# Antibody variants against a STAS/SEC14 domain protein

The target is a STAS/SEC14 domain-containing protein from Hymenobacteraceae: MIERDLLESQLQLTYRKDLDVLFLRWFKVPDSEGLRQGYMKALELAEEVGGSYWMFDLRSRGKVSEQDETWLLEEYFPMVEERLGQQNYFANLVMPSHYNYIEDSFGFEYLINLGKLTQLAVFTSEQEAVAWLLKSRADR

The starting binder is an antibody Fv, with a heavy chain (HC) and a light chain (LC): VH: EVQLVQSGAEVKKPGSSVKVSCKASGRTGTFYFIHWVRQAPGQGLEWIGEILPYNDETNYNQKFKDRATLTVDKSTSTAYMELSSLRSEDTAVYYCARNMGPIFGPNALGIWGQGTLVTVSS VL: DIQMTQSPSSVSASVGDRVTITCKASQGVRDRLAWYQQKPGKSPKLLIYAGNNLHSGVPSRFSDSGSGTDFTLTISSLQPEDFATYFCQQLRRRPFTFGGGTKVEIK

Co-folded model of the target and the binder:
């Protein structure tokens, strides 16, 4: 198990070797610089371990600014796809109110393809999020 | 700053079609829904539909589904709304609007085009 | 479809008045409600979204209260630039329907 506390990003990174899952857990909302630095550090760790299965615990991070959301969608996730060169699975664990917000805004699809090699899913249960990642690995 | 610039006013005969353009100036991402809304003279606002430029995903108000077609040319950052089989009750100002946030962000119509008057008369 | 009922259809008010506008949804929309201001011959302008979130550049005299089915837009002290028509819109279920509008006129 690899564990890194990124205090300026309000983020704990954990790679669980037994699950082959990279966990990003925020313990409070970061500022924009800390947010982006945390995501970049997570990509570095994913490269180091060859990780493809990500769990984002966003319950304490919450929603981010429009500028940071755009950076995630338009720059970060494409960068992950390019640098890792493999199919990646991102389970997003959110508070129920945030889940309802996403569902209401976009219709409910558990999977969103952002490119050829990127799948996103949204959950309110950590058990379901992890189960989805493990099933995705088994079906590969 | 993003601005939405629409094509000019049009006068059409019943039974014809109209295609309104909506060009984004400035830097706009492909993960922002572009909505289309119309307003008949002296009336309220009516949502026609939306399109996501990234993958051309569309959602239509059922009222317009058989007559409206939403498209995007990503190379020119231009969205289009085509409405066929025009009737006099289609006389309205047609607006494009960009969602204020990308697909995981806040949902509301944050940036509006200037509107395009379409007049349908015989 | 979710029907949005706005009231009143018009209100006459003076500068400095407190103005309230109500919007009622036929089904619950949680906090998925936006308010828009429209002046004659102009496009709508976003004021408030997703509950009581002021859009960038909107004065603090504008506020929203309510959730579910009943929402109220309040202008705490009406200014000359606030004479306009106001619309609510629900953004929970497609089609994303608007209220009929409320015209705020000078008394």
């Amino acid at each position: 198990m690899i564990e890194r506390d990124l205090l300026e990003s309000q983020l704990q990174l954990t790679y669980r070797k037994d699950l082959d899952v990279l966990f990003l857990r925020w313990f409070k909302v970061p500022d924009s610089e800390g947010l982006r630095q945390g995501y970049m550090k997570a990509l570095e760790l994913a490269e180091e371990v060859g990780g493809s299965y990500w769990m984002f615990d966003l319950r304490s991070r919450g929603k981010v600014s429009e500028q940071d959301e755009t950076w995630l969608l338009e720059e970060y996730f494409p960068m992950v796809e390019e640098r890792l060169g493999q199919q990646n699975y991102f389970a997003n664990l959110v508070m129920p109110s945030h889940y309802n917000y996403i569902e209401d805004s976009f219709g409910f699809e558990y999977l969103i393809n952002l490119g050829k090699l990127t799948q996103l899913a949204v959950f309110t249960s950590e058990q379901e999020a992890v189960a989805w990642l493990l099933k995705s690995r088994a079906d590969r | 700053e993003v601005q939405l610039v629409q094509s000019g006013a049009e006068v059409k005969k019943p039974g014809s079609s109209v295609k309104v353009s909506c060009k984004a100036s400035g830097r706009t991402g492909t993960f922002y829904f572009i909505h289309w809304v119309r307003q008949a003279p002296g009336q309220g606002l009516e949502w026609i539909g939306e399109i996501l430029p990234y993958n051309d995903e569309t959602n239509y108000n059922q009222k317009f589904k058989d007559r409206a077609t939403l498209t995007v040319d990503k190379s020119t950052s231009t969205a289009y709304m085509e409405l066929s089989s025009l009737r006099s009750e289609d006389t309205a100002v047609y607006y494009c609007a960009r969602n204020m946030g990308p697909i995981f962000g806040p949902n509301a119509l944050g940036i509006w085009g200037q509107g395009t008057l379409v007049t349908v008369s015989s | 479809d979710i029907q949005m009922t706005q009231s009143p259809s018009s209100v006459s008010a003076s500068v400095g008045d407190r103005v309230t506008i109500t919007c009622k949804a036929s089904q619950g929309v949680r906090d998925r409600l936006a308010w828009y201001q429209q002046k004659p011959g102009k496009s709508p302008k976003l004021l408030i979204y997703a509950g009581n979130n002021l859009h960038s550049g909107v004065p603090s005299r504008f506020s929203d209260s309510g959730s579910g089915t009943d929402f109220t837009l309040t202008i705490s002290s009406l200014q000359p630039e606030d004479f306009a028509t106001y619309f609510c819109q629900q953004l929970r279920r497609r089609p994303f329907t608007f209220g009929g509008g409320t015209k705020v006129e000078i008394k």

The target site includes one helical stretch carrying E66, E69, T70, L73 and E74, another running from N100 to F106, and a strand from I112 to G115. Binder residues are marked HC or LC and numbered sequentially along each chain. All structures and binding outcomes here are computed, not measured. Each candidate is built on and compared with the working design, the best one so far.

## HC CDR2, HC CDR3 and the LC arginines

What is the expected binding outcome of HC Y54->I relative to the starting design?

Result: Likely impaired. HC Y54, in CDR2, rests on target L114 and hydrogen-bonds to the backbone of target L114 and G115. The candidate has no reliable modelled pose, so its contacts are unknown. Isoleucine is hydrophobic but may lack the reach and flat face to cover this strand.

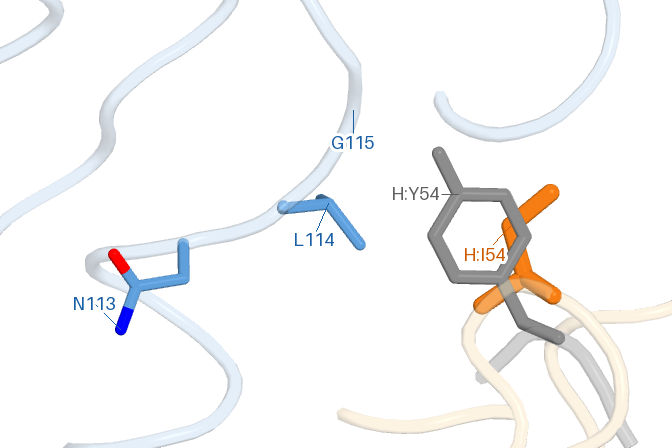
HC Y54->I near target N113, L114 and G115, with the old side chain gray, the new one orange and target residues blue. In every panel, a dashed line is a polar contact in that particular model; the discussion ignores those that don't recur across predictions.

If we introduce HC I103->L / LC R30->K, should we expect the binder to improve?

Result: No, expect a decline. HC I103, in CDR3, lies against target F106 and I112, while LC R30, in CDR1, touches target N100 and forms a salt bridge with target D104. Both swaps preserve chemical class, yet the complex cannot be placed with confidence. Shape probably matters at one or both positions.

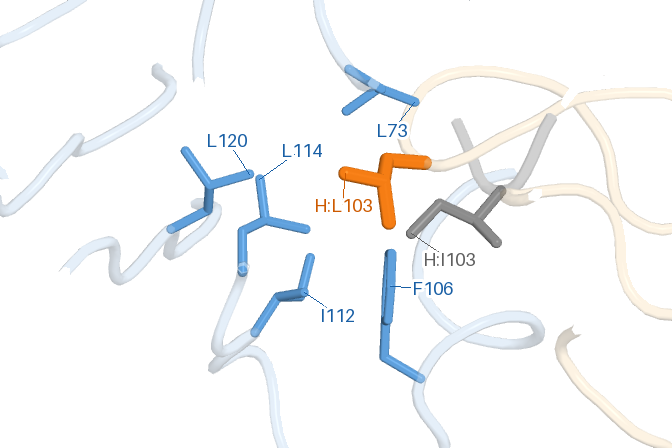
HC I103->L among target L73, F106, I112, L114 and L120.

Does LC R32->N / LC R93->K push predicted affinity up or down?

Result: Down. LC R32, in CDR1, pairs with target D104, leans on target Y101 and hydrogen-bonds to the backbone of target N100. LC R93, in CDR3, has no stable partner. No dependable pose emerges, and although the loss of LC R32 is the natural suspect, this pair cannot establish that.

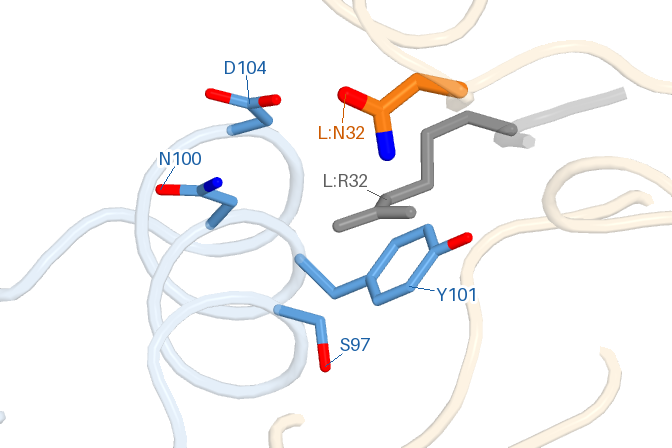
LC R32->N beside target S97, N100, Y101 and D104.

How is LC R32->N alone expected to compare with the working design?

Result: Likely much impaired. The pose is again uncertain, but a short, neutral asparagine cannot replace the salt bridge to target D104 and probably loses packing as well. The contacts do not explain why the decline is milder when LC R93->K accompanies it.

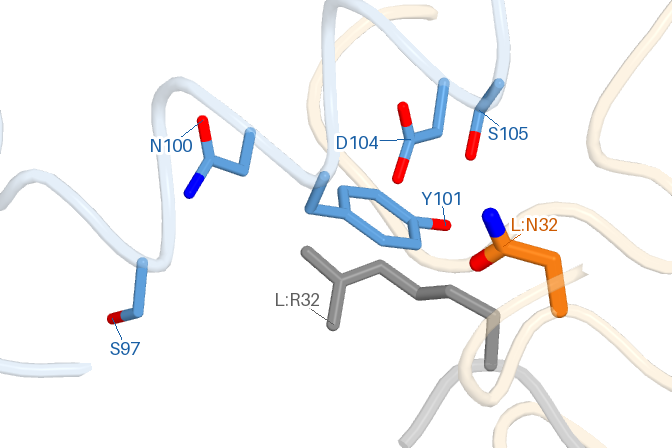
LC R32->N with target N100, Y101, D104 and S105.

Should we expect an improvement from HC F104->V / LC R94->V?

Result: No, expect a steep decline. HC F104 nestles among target L73, I102, I112 and L120. LC R94, in CDR3, lies against target F106 and hydrogen-bonds to the backbone of target S105. Valine seems too small for the first role, and its side chain cannot donate the bond in the second. With two swaps and no trustworthy pose, the cost cannot be divided between them.

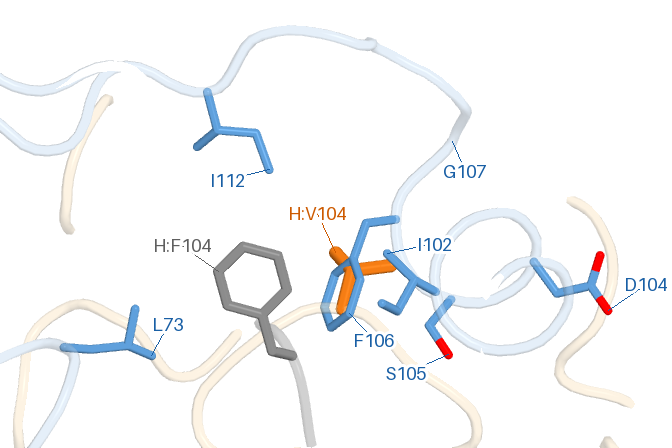
HC F104->V laid onto the earlier design's pose, near target L73, I102, F106 and I112.

Which way does LC R92->N move predicted affinity?

Result: Sharply down. LC R92, in CDR3, presses against target D104 and forms a salt bridge with it. The candidate yields no convincing pose. LC R30 and LC R32 remain available to the same aspartate, so these arginines appear to work as a group, without readily covering for one another.

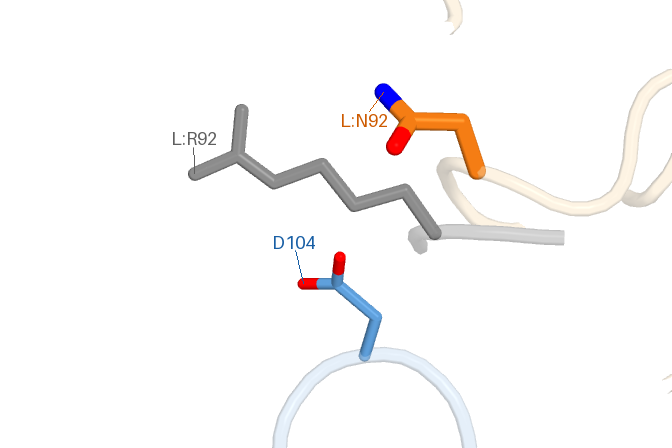
LC R92->N beside target D104.

## The CDR3 loops and the strand edge

What binding outcome should we expect from HC I103->Y / HC G105->D?

Result: Likely far weaker binding. HC I103 normally meets target F106 and I112, while HC G105 only grazes target Y101, S105 and F106. The new contacts cannot be assigned reliably. Tyrosine may crowd the hydrophobic patch, and aspartate may be repelled by the acidic helix nearby. The starting design remains the working design.

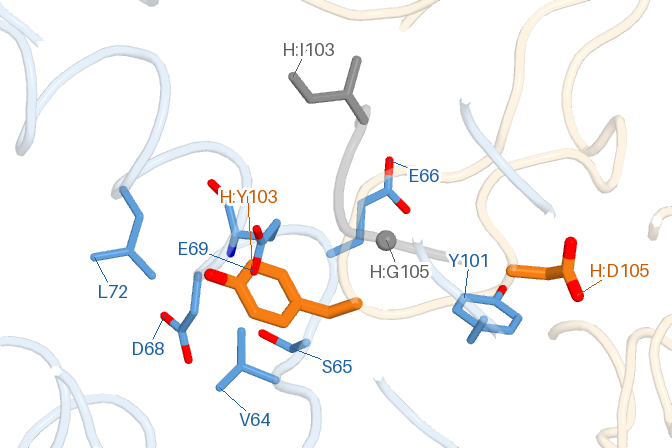
HC I103->Y / HC G105->D laid onto the earlier design's pose, near target E66, D68, E69 and Y101.

If we introduce HC G105->S / LC R93->W, should the binder improve?

Result: Yes, a large improvement is expected. Where glycine made only glancing contact, HC S105 hydrogen-bonds to target E69 and, through its backbone, to target S105. Its neighbours engage too: HC P102 meets target E66, the HC F104 backbone bonds to target E69, and HC P106 settles on target Y101. LC R32 loses its bond to the target N100 backbone.

Serine plausibly anchors the loop between the two helical stretches. LC W93, like the arginine before it, has no persistent contact, but this pair cannot apportion the credit. Both swaps enter the working design.

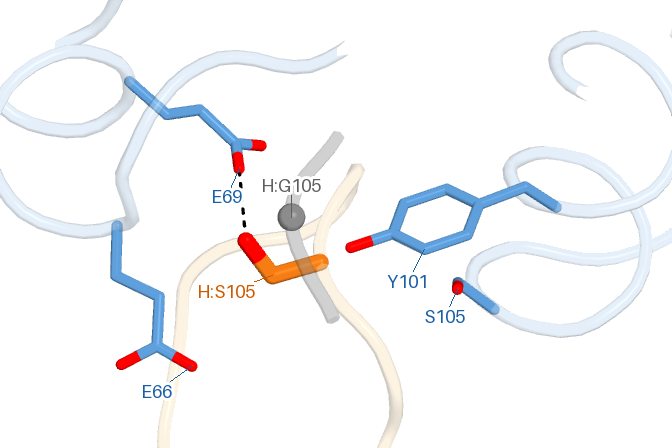
HC G105->S among target E66, E69, Y101 and S105.

Does the reversal LC W93->R push predicted affinity up or down?

Result: Down. The restored arginine merely brushes target E103, and HC F104 loses its packing against target I112. Tryptophan therefore seems to contribute, though no direct contact explains how. It may support the surrounding loops, and it stays in the working design.

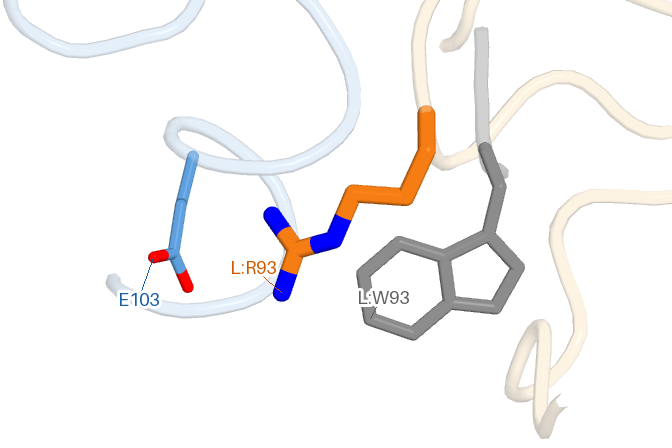
LC W93->R near target E103.

What is the expected outcome of HC Y54->F relative to the working design?

Result: Likely improved. Here the tyrosine lies against target L114 and G115 and hydrogen-bonds to the latter's backbone. Phenylalanine gives up that bond but still covers target L114. Together with the isoleucine candidate, this suggests that the ring is what counts, while the hydroxyl may not repay the cost of shedding water. HC F54 is carried forward.

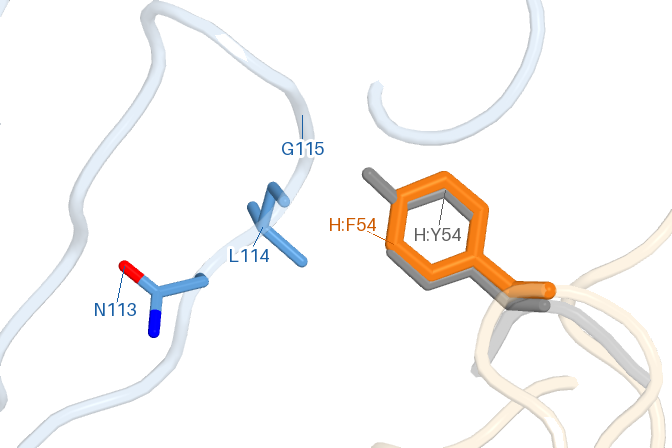
HC Y54->F beside target N113, L114 and G115.

## Around target E66 and E69

Should we expect HC M100->K to improve the binder?

Result: No, expect no meaningful change. HC M100, in CDR3, hardly reaches target E66, whereas lysine packs against it and forms a salt bridge. Meanwhile HC T30 loses a hydrogen bond to target E74. The changes may offset each other, or competition from water may leave the new bridge worth little. The swap is set aside.

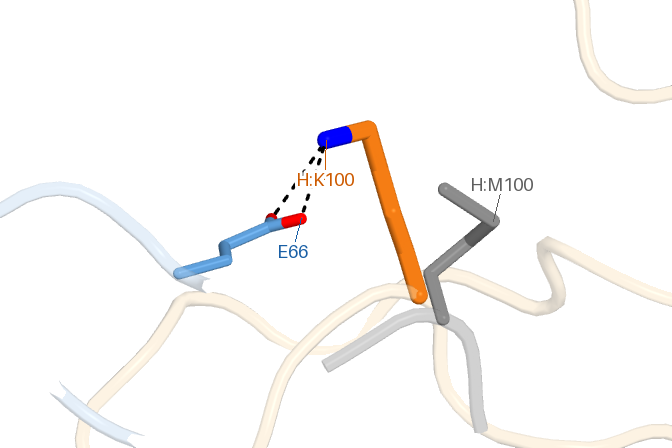
HC M100->K beside target E66.

Which way does HC G29->K / HC G101->E shift predicted affinity?

Result: Far down. The glycines, in CDR1 and CDR3, only skim target E74 and E66 respectively. HC K29 remains peripheral, while HC E101 forms a salt bridge with target K63 but sits close to the negative charge of target E69.

HC Y32 gains contact with target E66 and HC F104 with target L111, yet HC T30 and HC F31 lose bonds to target E74, and HC P102 leaves target L73. Charge repulsion or the loss of glycine's backbone freedom could be responsible, and neither swap is tested alone.

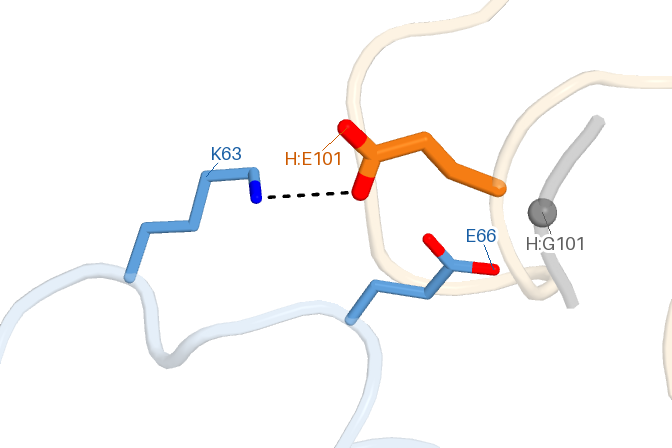
HC G101->E near target K63 and E66.

How is HC M100->K / LC L91->S expected to bind relative to the working design?

Result: Likely better. Lysine again turns a faint contact with target E66 into a salt bridge. LC position 91, in CDR3, scarcely meets target D104 as either leucine or serine. New hydrogen bonds join the HC F104 backbone to target S105 and LC R32 to the target D104 backbone.

Since lysine alone makes little difference, the gain seems to need LC S91, by itself or in combination. A smaller side chain may let nearby loops settle. Both swaps are kept.

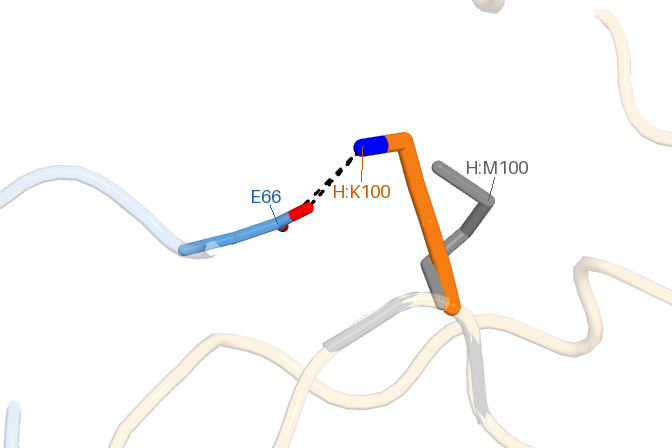
HC M100->K shown with target E66.

If we introduce HC I103->G / LC S91->N, is an improvement likely?

Result: No, expect a large decline. HC I103 rests against target F106, and LC S91 sits at the fringe of target D104. No clear pose is found for the candidate. Glycine removes a hydrophobic side chain and may loosen the loop, while asparagine adds bulk, so either could contribute.

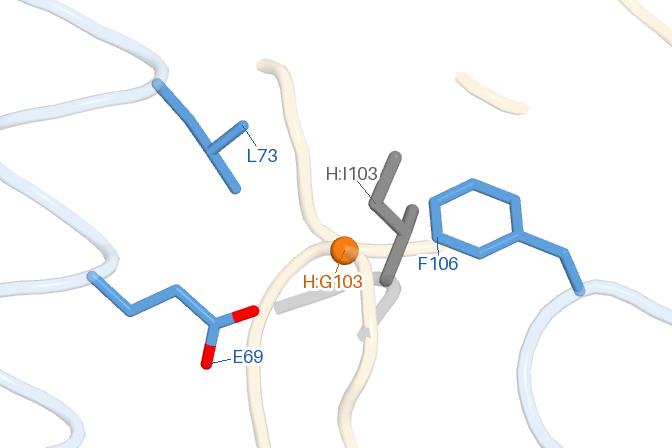
HC I103->G near target E69, L73 and F106.

Does HC S105->H move predicted affinity up or down?

Result: Neither direction, it seems. Histidine keeps serine's bonds to target E69 and S105, adds one to the target V64 backbone and packs against target E66 and E69. HC I103 gains target L73, but the HC F104 backbone loses its bond to target S105. The added contacts may only repay the cost of fitting a larger polar group. Serine stays.

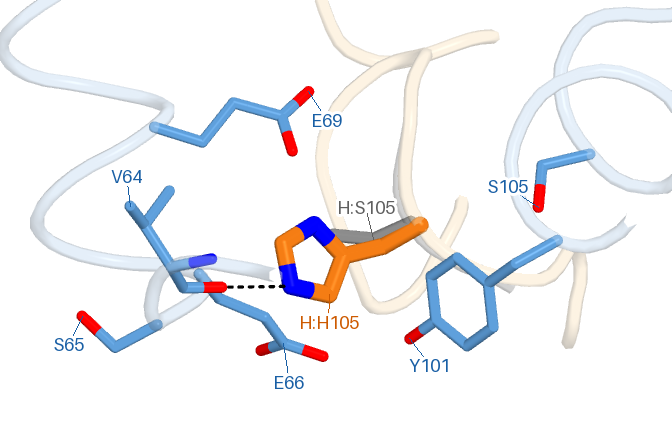
HC S105->H among target V64, E66, E69, Y101 and S105.

## HC CDR1 between helix and strand

What binding outcome is expected for HC F31->I / HC P106->T?

Result: Likely much impaired. HC F31 spans target L73 and E74 on the helix and target L114 on the strand. Isoleucine touches target T70, L73 and E74, but loses the strand and a backbone bond to target E74. HC T106 retains proline's packing on target Y101 and adds a backbone bond to it.

Elsewhere, HC I103 gains target L73, and LC R32 trades hydrogen bonds to target Y101, D104 and S105 for a salt bridge with that aspartate. Either swap could underlie the decline.

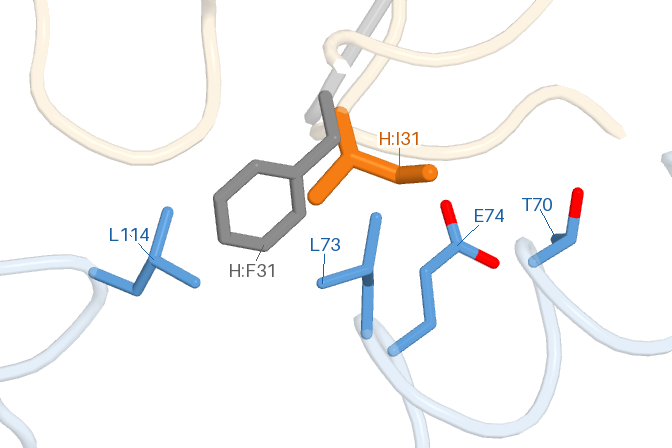
HC F31->I beside target T70, L73, E74 and L114.

Should we expect HC F31->V on its own to improve the binder?

Result: No, expect a large decline. Valine contacts target T70, L73 and E74 and keeps the backbone bond to the last, but it too misses target L114. HC I103 again gains target L73, while LC R32 loses its bond to the target D104 backbone. Both branched replacements suggest that the ring's reach from helix to strand is what matters.

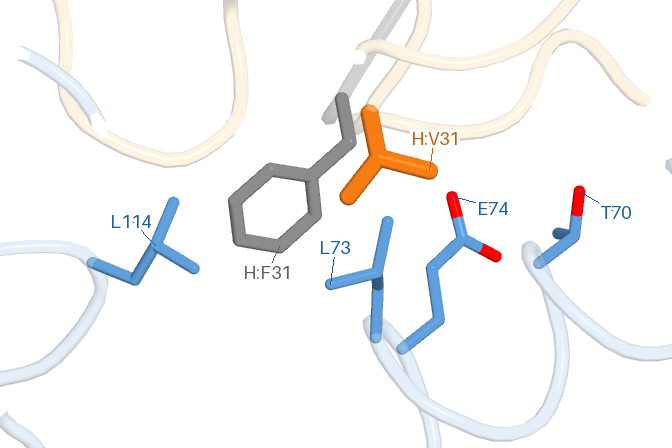
HC F31->V beside target T70, L73, E74 and L114.

## The whole interface

The best design carries HC Y54->F / HC M100->K / HC G105->S / LC L91->S / LC R93->W. It has a confidently modelled interface and is predicted to bind far better than the start.

Its sequence is: VH: EVQLVQSGAEVKKPGSSVKVSCKASGRTGTFYFIHWVRQAPGQGLEWIGEILPFNDETNYNQKFKDRATLTVDKSTSTAYMELSSLRSEDTAVYYCARNKGPIFSPNALGIWGQGTLVTVSS VL: DIQMTQSPSSVSASVGDRVTITCKASQGVRDRLAWYQQKPGKSPKLLIYAGNNLHSGVPSRFSDSGSGTDFTLTISSLQPEDFATYFCQQSRWRPFTFGGGTKVEIK

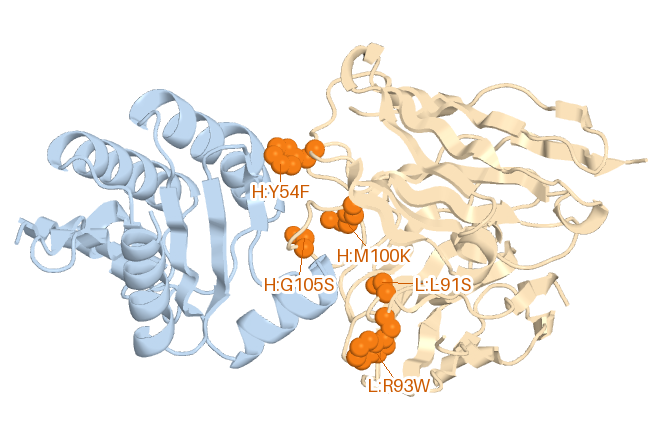
The final complex, with the target pale blue, the binder pale orange and side chains that differ from the start as orange spheres.

The predictions favor a hydrophobic centre: phenylalanines at HC 31 and HC 54 reaching target L114, HC I103 against target F106, and HC F104 among target L73, I102 and I112. Support for HC I103 and HC F104 comes only from paired swaps.

Around that centre, they favor partners for the target's acids. LC R30, LC R32 and LC R92 surround target D104, and serine or histidine at HC 105 hydrogen-bonds to target E69. HC K100 pairs with target E66, though a gain appears only alongside LC S91. Tryptophan is preferred to arginine at LC 93 despite having no lasting target contact.

The predictions argue against branched aliphatic residues at HC 31 or HC 54 and against asparagine in place of LC R32 or LC R92. More tentatively, they disfavor reshaping HC I103, shrinking HC F104, or placing acidic side chains at HC 101 or HC 105, beside the target's own glutamates.